# Designing a minibinder for a phage tail assembly protein

The target is a phage tail assembly protein from Eubacteriales.

Target sequence: MKALNTDAVRKLYRGKYVPASEQPEINGSQIRGLSFRISLAFAAMAAVSDRETVKLLEATTHDFELLRDLECEDAFVKGFRCAMELKLPAERKGEAK

Starting binder: SHEMTMHEFFNAALPVIDKIFAGDYKEAVKLLLELVVIALEGMDEKKVKALLEELAEIGEKVKTKQDGVNYLETVGTKVYNFDVNN

Modelled complex:
Amino acid sequence: MKALNTDAVRKLYRGKYVPASEQPEINGSQIRGLSFRISLAFAAMAAVSDRETVKLLEATTHDFELLRDLECEDAFVKGFRCAMELKLPAERKGEAK
Amino acid sequence: SHEMTMHEFFNAALPVIDKIFAGDYKEAVKLLLELVVIALEGMDEKKVKALLEELAEIGEKVKTKQDGVNYLETVGTKVYNFDVNN
């Protein structure tokens, strides 16, 4: 395999490269701002709700976080596979293209 | 480095809700502004301080549960606008 980034491989071996824990590459301020704004909207709902409804709101916010994590993981796998498929055909044979 | 999620912020805001329900609006405002500091960690300290002072002034007018609910929405909106403009 050519063009292997050895610095990235060394970080992976050391456990210092975890894509899911990296800062956002794009939209970071929007992600942070919306996360906080939405959390306060749920808190505002909780402030006017009985205790059973607050428990449901807590469970719902937890489920949204899980859903986002699953969707991000799925997008990452698809993006990684897409990149490998595009790179691999190009490296194997520029002639066929 | 872990950035707090929407769910984590919601759970961190539950003590603010407890204070609003108890009618302790000064403490509710104090706790909410502490959460704002966390939400804006890493941003320009002078600009964050100016925003916190503005929010504290608005918070001094919170006298009812409905004021507390409105304050949560106001803080969320102002922090979001601050975040996307800076």
């Amino acid at each position: 395999m050519k063009a292997l980034n050895t610095d990235a491989v060394r970080k992976l071996y050391r456990g210092k490269y975890v894509p899911a824990s990296e800062q956002p590459e794009i939209n970071g301020s929007q992600i942070r701002g919306l996360s906080f704004r939405i959390s306060l909207a749920f808190a505002a709902m909780a402030a006017v709700s009985d205790r059973e409804t607050v428990k449901l709101l807590e469970a719902t916010t937890h489920d949204f976080e899980l859903l986002r994590d699953l969707e991000c993981e799925d997008a990452f796998v698809k993006g990684f596979r897409c990149a490998m498929e595009l790179k691999l055909p190009a490296e194997r044979k520029g002639e066929a293209k | 480095s872990h950035e707090m999620t929407m769910h984590e912020f919601f759970n961190a805001a539950l003590p603010v809700i407890d204070k609003i329900f108890a009618g302790d609006y000064k403490e509710a405002v104090k706790l909410l502004l502490e959460l704002v500091v966390i939400a804006l960690e890493g941003m320009d300290e002078k600009k964050v301080k100016a925003l916190l002072e503005e929010l504290a002034e608005i918070g001094e007018k919170v006298k009812t549960k409905q004021d507390g609910v409105n304050y949560l929405e106001t803080v969320g909106t102002k922090v979001y606008n601050f975040d996307v403009n800076n």

All structures and binding outcomes here come from computation, not from measurement.

## 1. F21K

Binder F21, in helix 1, rests against target A47. Is F21K predicted to favour or disfavour binding?

It strongly favours predicted binding, and this variant becomes the incumbent, the design that subsequent swaps build on. K21 still touches A47 and adds hydrogen bonds to the target backbone at A46 and S49. Exposed carbonyls near the end of a target helix probably suit a donor, which phenylalanine lacks.

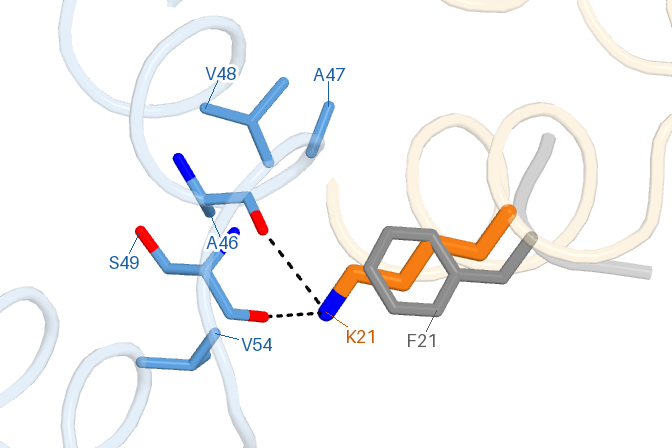
F21K near target A46, A47 and S49, with the old side chain gray, the new one orange and target residues blue. Only one of the repeated predictions is pictured each time, with dashes for its possible hydrogen bonds; the text counts only contacts that most of the models share.

## 2. F10E

Binder F10, in helix 1, nestles among target F42, A43, A46, L57, E58 and T61. Would you agree that F10E is a better predicted binder than the incumbent?

Disagree; it is predicted to bind far worse. E10 trades those contacts for target S39 and lies near the like-charged target E65. Lost hydrophobic packing and repulsion probably both contribute.

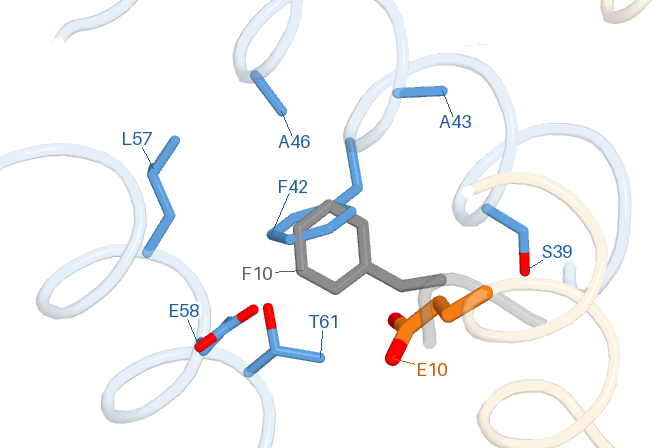
F10E beside target S39, F42, A43 and L57.

## 3. D83L

In helix 4, binder D83 forms a salt bridge with target R32, touches G33 and makes a backbone hydrogen bond to S29. Does D83L render the modelled binder less effective?

No, more effective, and the swap is carried forward. L83 keeps the backbone bond and lies against R32, while binder V75 gains contact with target F36. Nonpolar packing along the arginine may be worth more here than charge pairing.

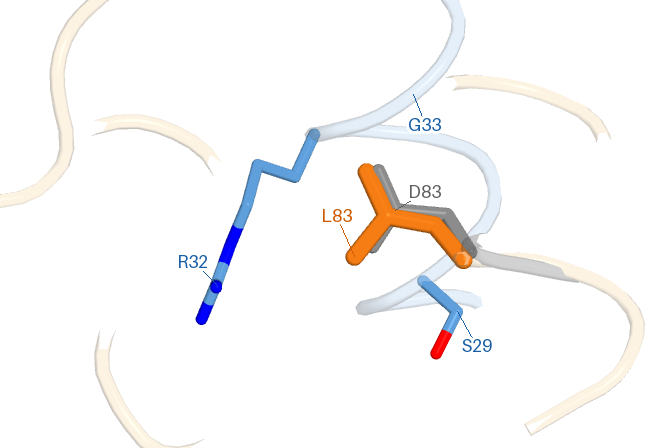
D83L with target S29, R32 and G33.

## 4. E3H

Binder E3, in the opening loop, makes a salt bridge to target R32. What is the predicted binding consequence of E3H?

None. H3 leans against R32 without the salt bridge, suggesting that this charge pair is dispensable. The incumbent keeps E3.

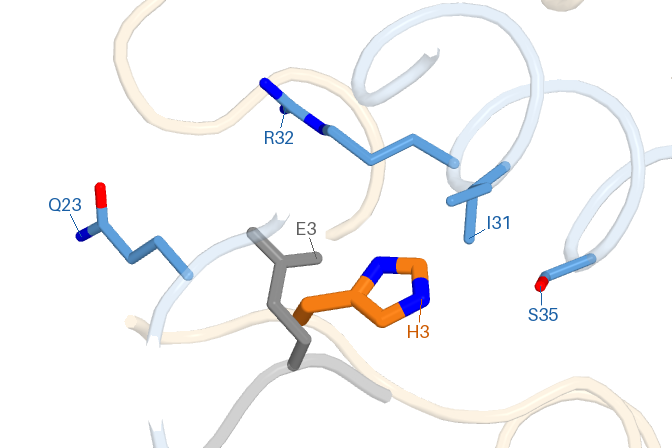
E3H near target Q23 and R32.

## 5. F10Y

The ring of binder F10 fills the patch lined by target F42, A43, A46, L57, E58 and T61. Does F10Y sacrifice predicted binding strength?

Yes, predicted strength falls. Y10 hydrogen-bonds to E58 and still meets F42 and A43, but loses A46, L57 and T61. Accommodating the hydroxyl probably shifts the ring out of its snug fit.

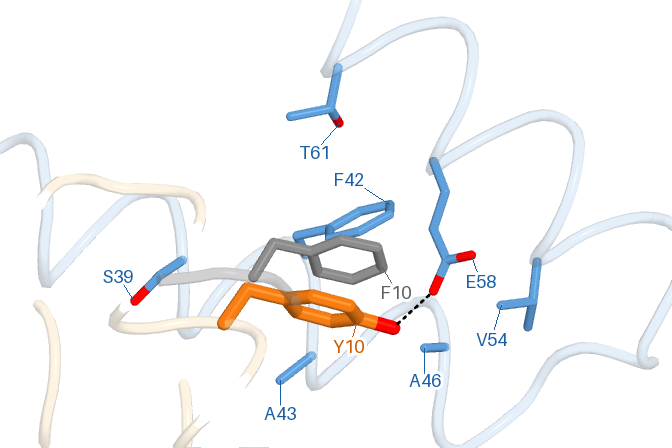
F10Y among target F42, A43 and E58.

## 6. I17Q, K65D and E73M

Binder I17, in helix 1, covers target A43, A46 and A47. In helix 4, binder K65 hydrogen-bonds to the backbone of target A47 and touches V48, while binder E73 meets target A44. Can I17Q, K65D and E73M together be regarded as beneficial for modelled binding?

No, the set is predicted to be detrimental. Q17 loses A43, D65 loses the hydrogen bond and only grazes V48, and M73 adds target A41. Polarity over the alanines or the missing donor could be responsible, but the effects cannot be separated.

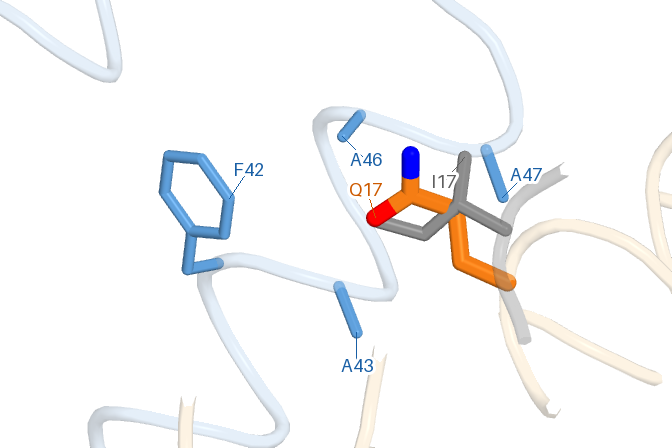
I17Q facing target A43, A46 and A47.

## 7. E3D

Binder E3 pairs with the positive charge of target R32. Does the shorter acid of E3D favour or disfavour predicted binding?

It does neither, so the incumbent stands. D3 still forms the salt bridge, perhaps because the loop can accommodate either length.

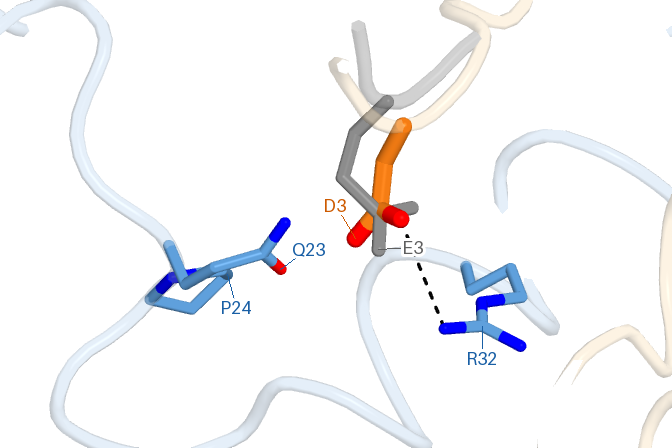
E3D alongside target Q23, P24 and R32.

## 8. L14A

Binder L14, in helix 1, only brushes target V54. Suppose L14A is claimed to improve predicted binding: do you agree?

Disagree; it is about equal, and L14 stays. A14 has no lasting target contact. Elsewhere, binder F10 and I20 gain contacts with target S39 and A47, respectively, while binder K65 loses its hydrogen bond. The leucine seems to contribute little.

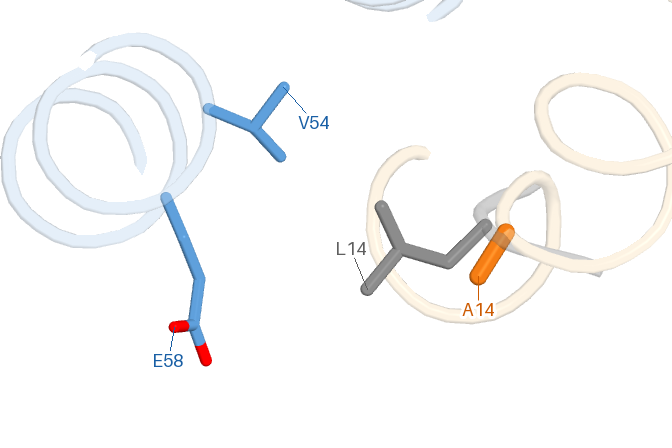
L14A near target V54 and E58.

## 9. K21Q

Binder K21 touches target A47 and hydrogen-bonds to the backbone of A46 and S49. Is K21Q expected to make the binder less effective?

No; it is about equally effective in the model, and K21 is retained. Q21 preserves these contacts and also bonds to the A47 backbone. Hydrogen-bond donation, more than positive charge, appears to matter here.

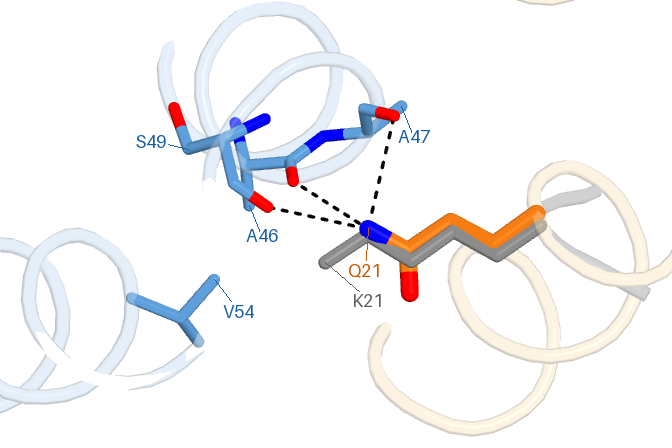
K21Q with target A46, A47 and S49.

## 10. F9Y

Binder F9, in helix 1, lies against target S35 and F36. Which word describes the computed effect of F9Y on binding?

Negligible. Y9 touches the same residues, so there is probably room for its hydroxyl. The swap is not kept.

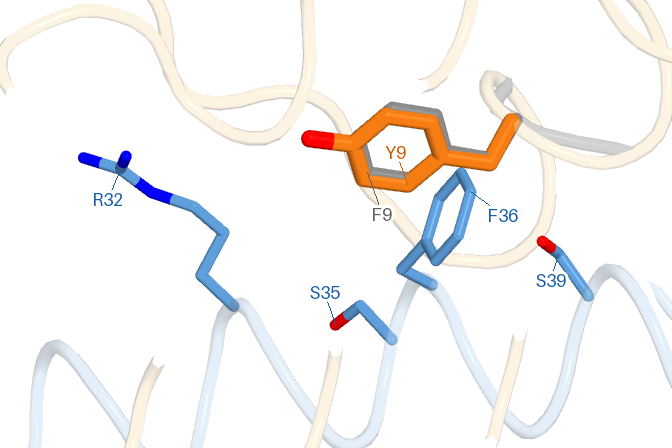
F9Y beside target S35 and F36.

## 11. L72N

Binder L72, in helix 4, sits on target A43 and A44. Does L72N give up predicted binding strength?

Yes, the predicted loss is large. The variant cannot be placed reliably on the target, so its contacts are unknown. A shorter, polar amide is plausibly a poor partner for alanine methyl groups.

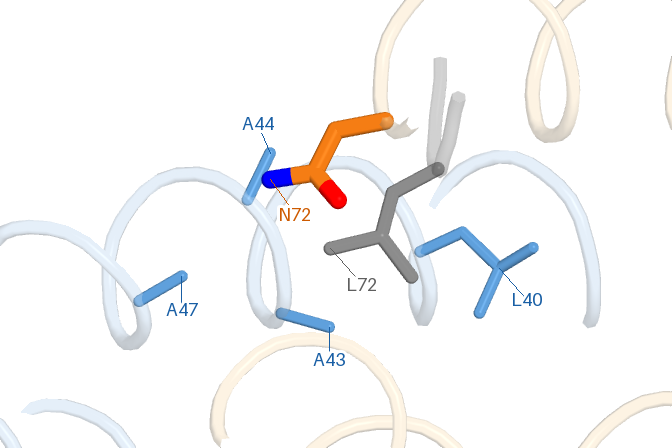
L72N, overlaid on the incumbent's pose, near target L40, A43, A44 and A47.

## 12. L32N

Binder L32, in helix 2, presses against target L40. Can L32N be expected to benefit engagement of the target?

No, it is predicted to be highly detrimental. N32 scarcely reaches L40, and binder T5 and H7 lose their respective hydrogen bonds to target E65 and T61. The leucine pairing may help seat the wider interface.

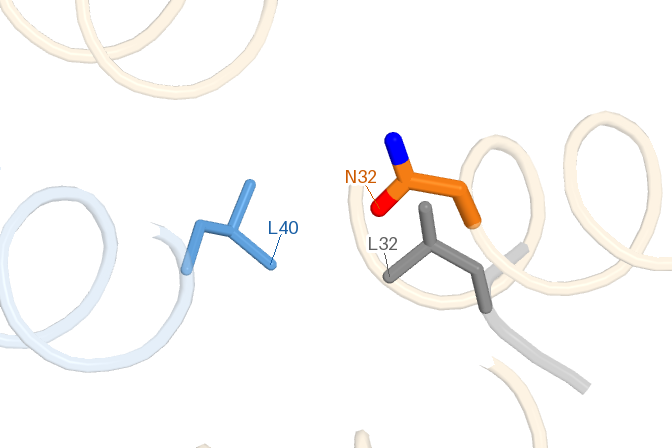
L32N opposite target L40.

## 13. F10H

Binder F10 occupies the largely hydrophobic patch around target F42, A46 and L57. Does F10H favour or disfavour modelled binding?

It disfavours it. H10 leaves the patch and merely skims target S39, and a new hydrogen bond from binder T77 to target R37 does not make up the difference. Histidine is aromatic but probably too polar for this site.

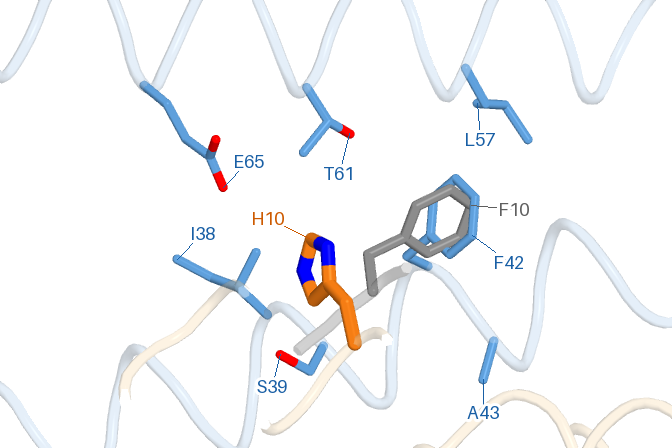
F10H with target S39, F42, L57 and T61.

## 14. L32W

Binder L32 has target L40 as its packing partner. Do you agree that L32W should outdo the incumbent in predicted binding?

Disagree; the prediction is far worse. W32 still meets L40, but binder L35 and V36 lose target F36, and binder F9 loses target S35. The bulky ring likely pushes the neighbouring surfaces apart.

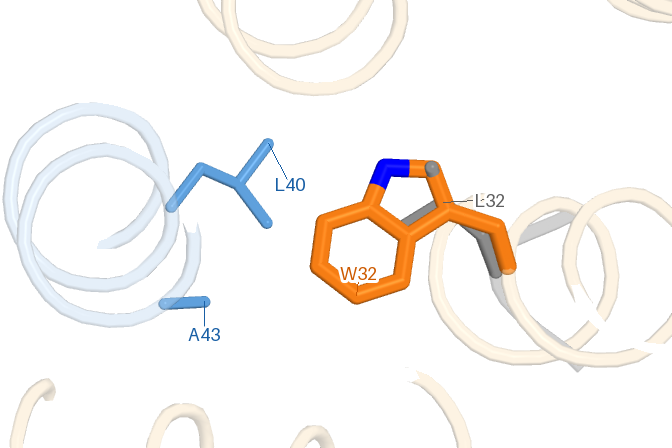
L32W next to target L40.

## 15. F10E, L72Y and L83V

Binder F10 fills the patch around target F42, binder L72 covers target A43 and A44, and binder L83 contacts target S29 and R32. Do F10E, L72Y and L83V together render the modelled binder less effective?

Yes, far less effective, and no dependable bound arrangement emerges. F10E was very damaging alone and could account for this, so the other swaps cannot be judged individually.

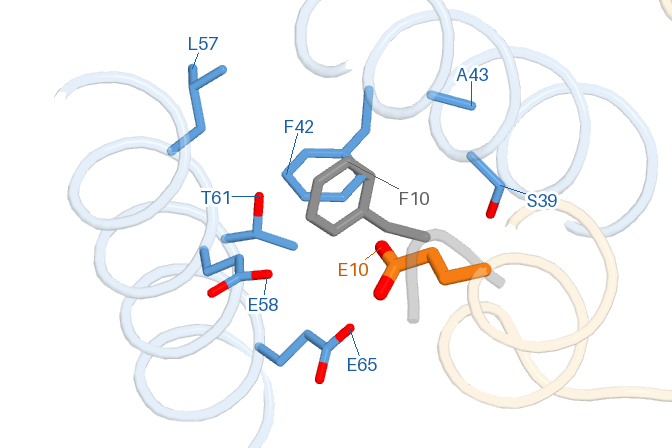
F10E near target F42, L57, E58 and E65.

## 16. T77D

Binder T77, in helix 4, makes only glancing contact with target R37. What change in predicted binding follows T77D?

None. D77 forms a salt bridge with R37, but the cost of drawing both charges out of water may cancel the gain. The incumbent keeps T77.

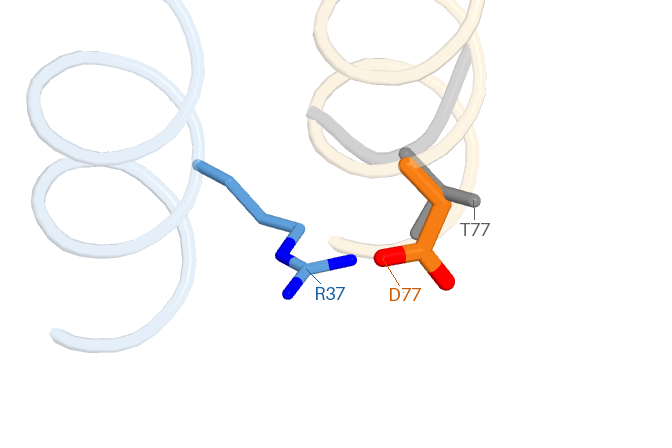
T77D beside target R37.

## 17. E3H, N11M and I17V

Binder E3 pairs with target R32. In helix 1, binder N11 grazes target E58, and binder I17 covers target A43, A46 and A47. Does combining E3H, N11M and I17V sacrifice predicted binding strength?

No, predicted strength improves, and this variant becomes the incumbent. H3 hydrogen-bonds to target Q23, M11 settles against E58, and V17 retains the alanine contacts. Binder F10 also gains target S39, while binder F9 loses target S35. E3H alone was neutral, so altered helix 1 packing may help, but no single swap can take the credit.

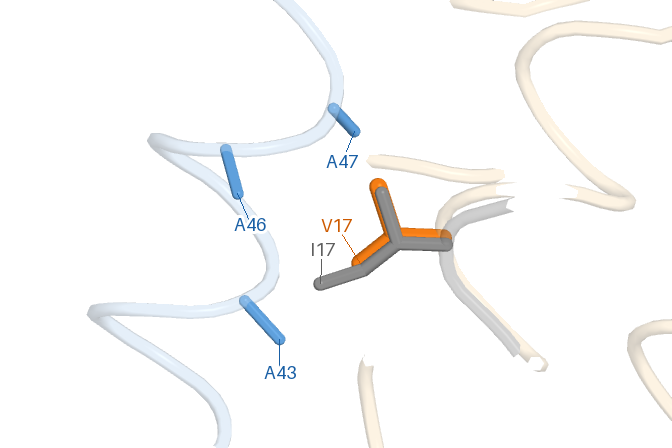
I17V facing target A43, A46 and A47.

## 18. E41Q

Binder E41, in a loop, makes a backbone hydrogen bond to target R32. Can E41Q be counted as beneficial for predicted binding?

No, it is inconsequential, and E41 stays. Q41 makes the same bond, which presumably depends little on the side chain.

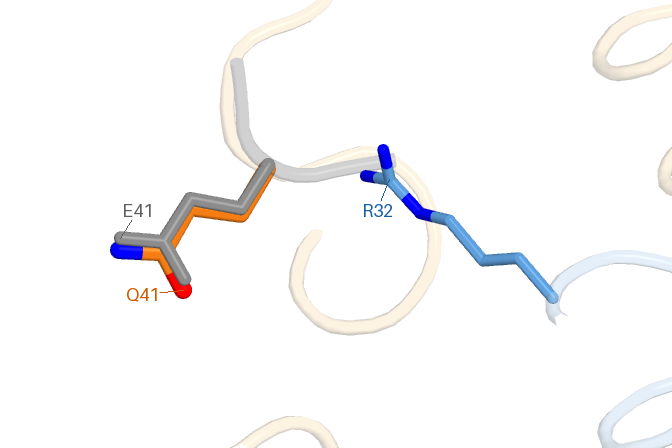
E41Q near target R32.

## 19. K65R

Binder K65 hydrogen-bonds to the backbone of target A47 and rests on V48. Is K65R predicted to favour or disfavour binding?

Neither, so the incumbent is unchanged. R65 keeps the hydrogen bond but loses the V48 contact, suggesting that either long donor can serve.

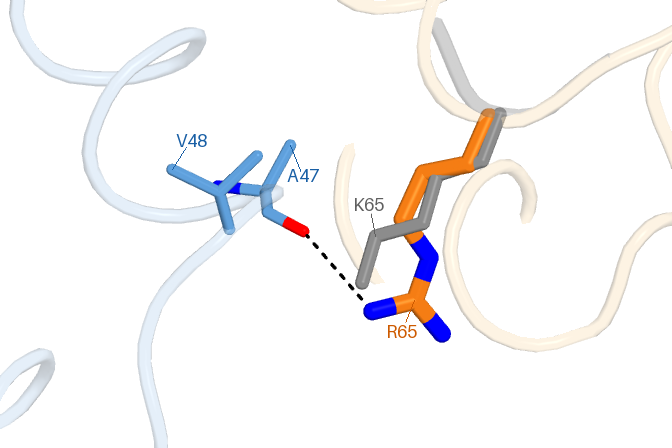
K65R beside target A47 and V48.

## What this target wants from a binder

The best design is variant 17, which carries E3H, N11M, I17V, F21K and D83L. It has a confidently modelled interface and is predicted to bind far better than the start.

Final binder: SHHMTMHEFFMAALPVVDKIKAGDYKEAVKLLLELVVIALEGMDEKKVKALLEELAEIGEKVKTKQDGVNYLETVGTKVYNFLVNN

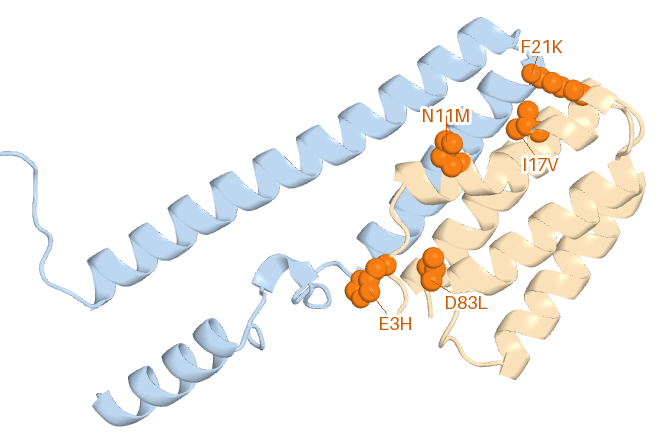
The whole final complex, with the target pale blue, the binder pale orange and side chains that differ from the start as orange spheres.

The predictions favour a closely fitted hydrophobic centre: binder F10 in the patch around target F42 and L57, binder L32 against target L40, and binder L72 over target A43 and A44. Isoleucine or valine suits binder position 17, which faces target alanines. Binder M6, L35, V36, V79 and Y80 add packing around target F36, although they were never varied.

Toward the edges, the predictions favour a hydrogen-bond donor, lysine or glutamine, at binder position 21 for the target backbone at A46 and S49. They also prefer leucine to aspartate at binder position 83, beside target R32. Salt bridges from binder positions 3 and 77 bring no clear advantage.

The swaps to avoid, according to the predictions, are polar replacements at binder positions 10, 32 and 72, including even a tyrosine at 10, and a side chain as bulky as tryptophan at 32.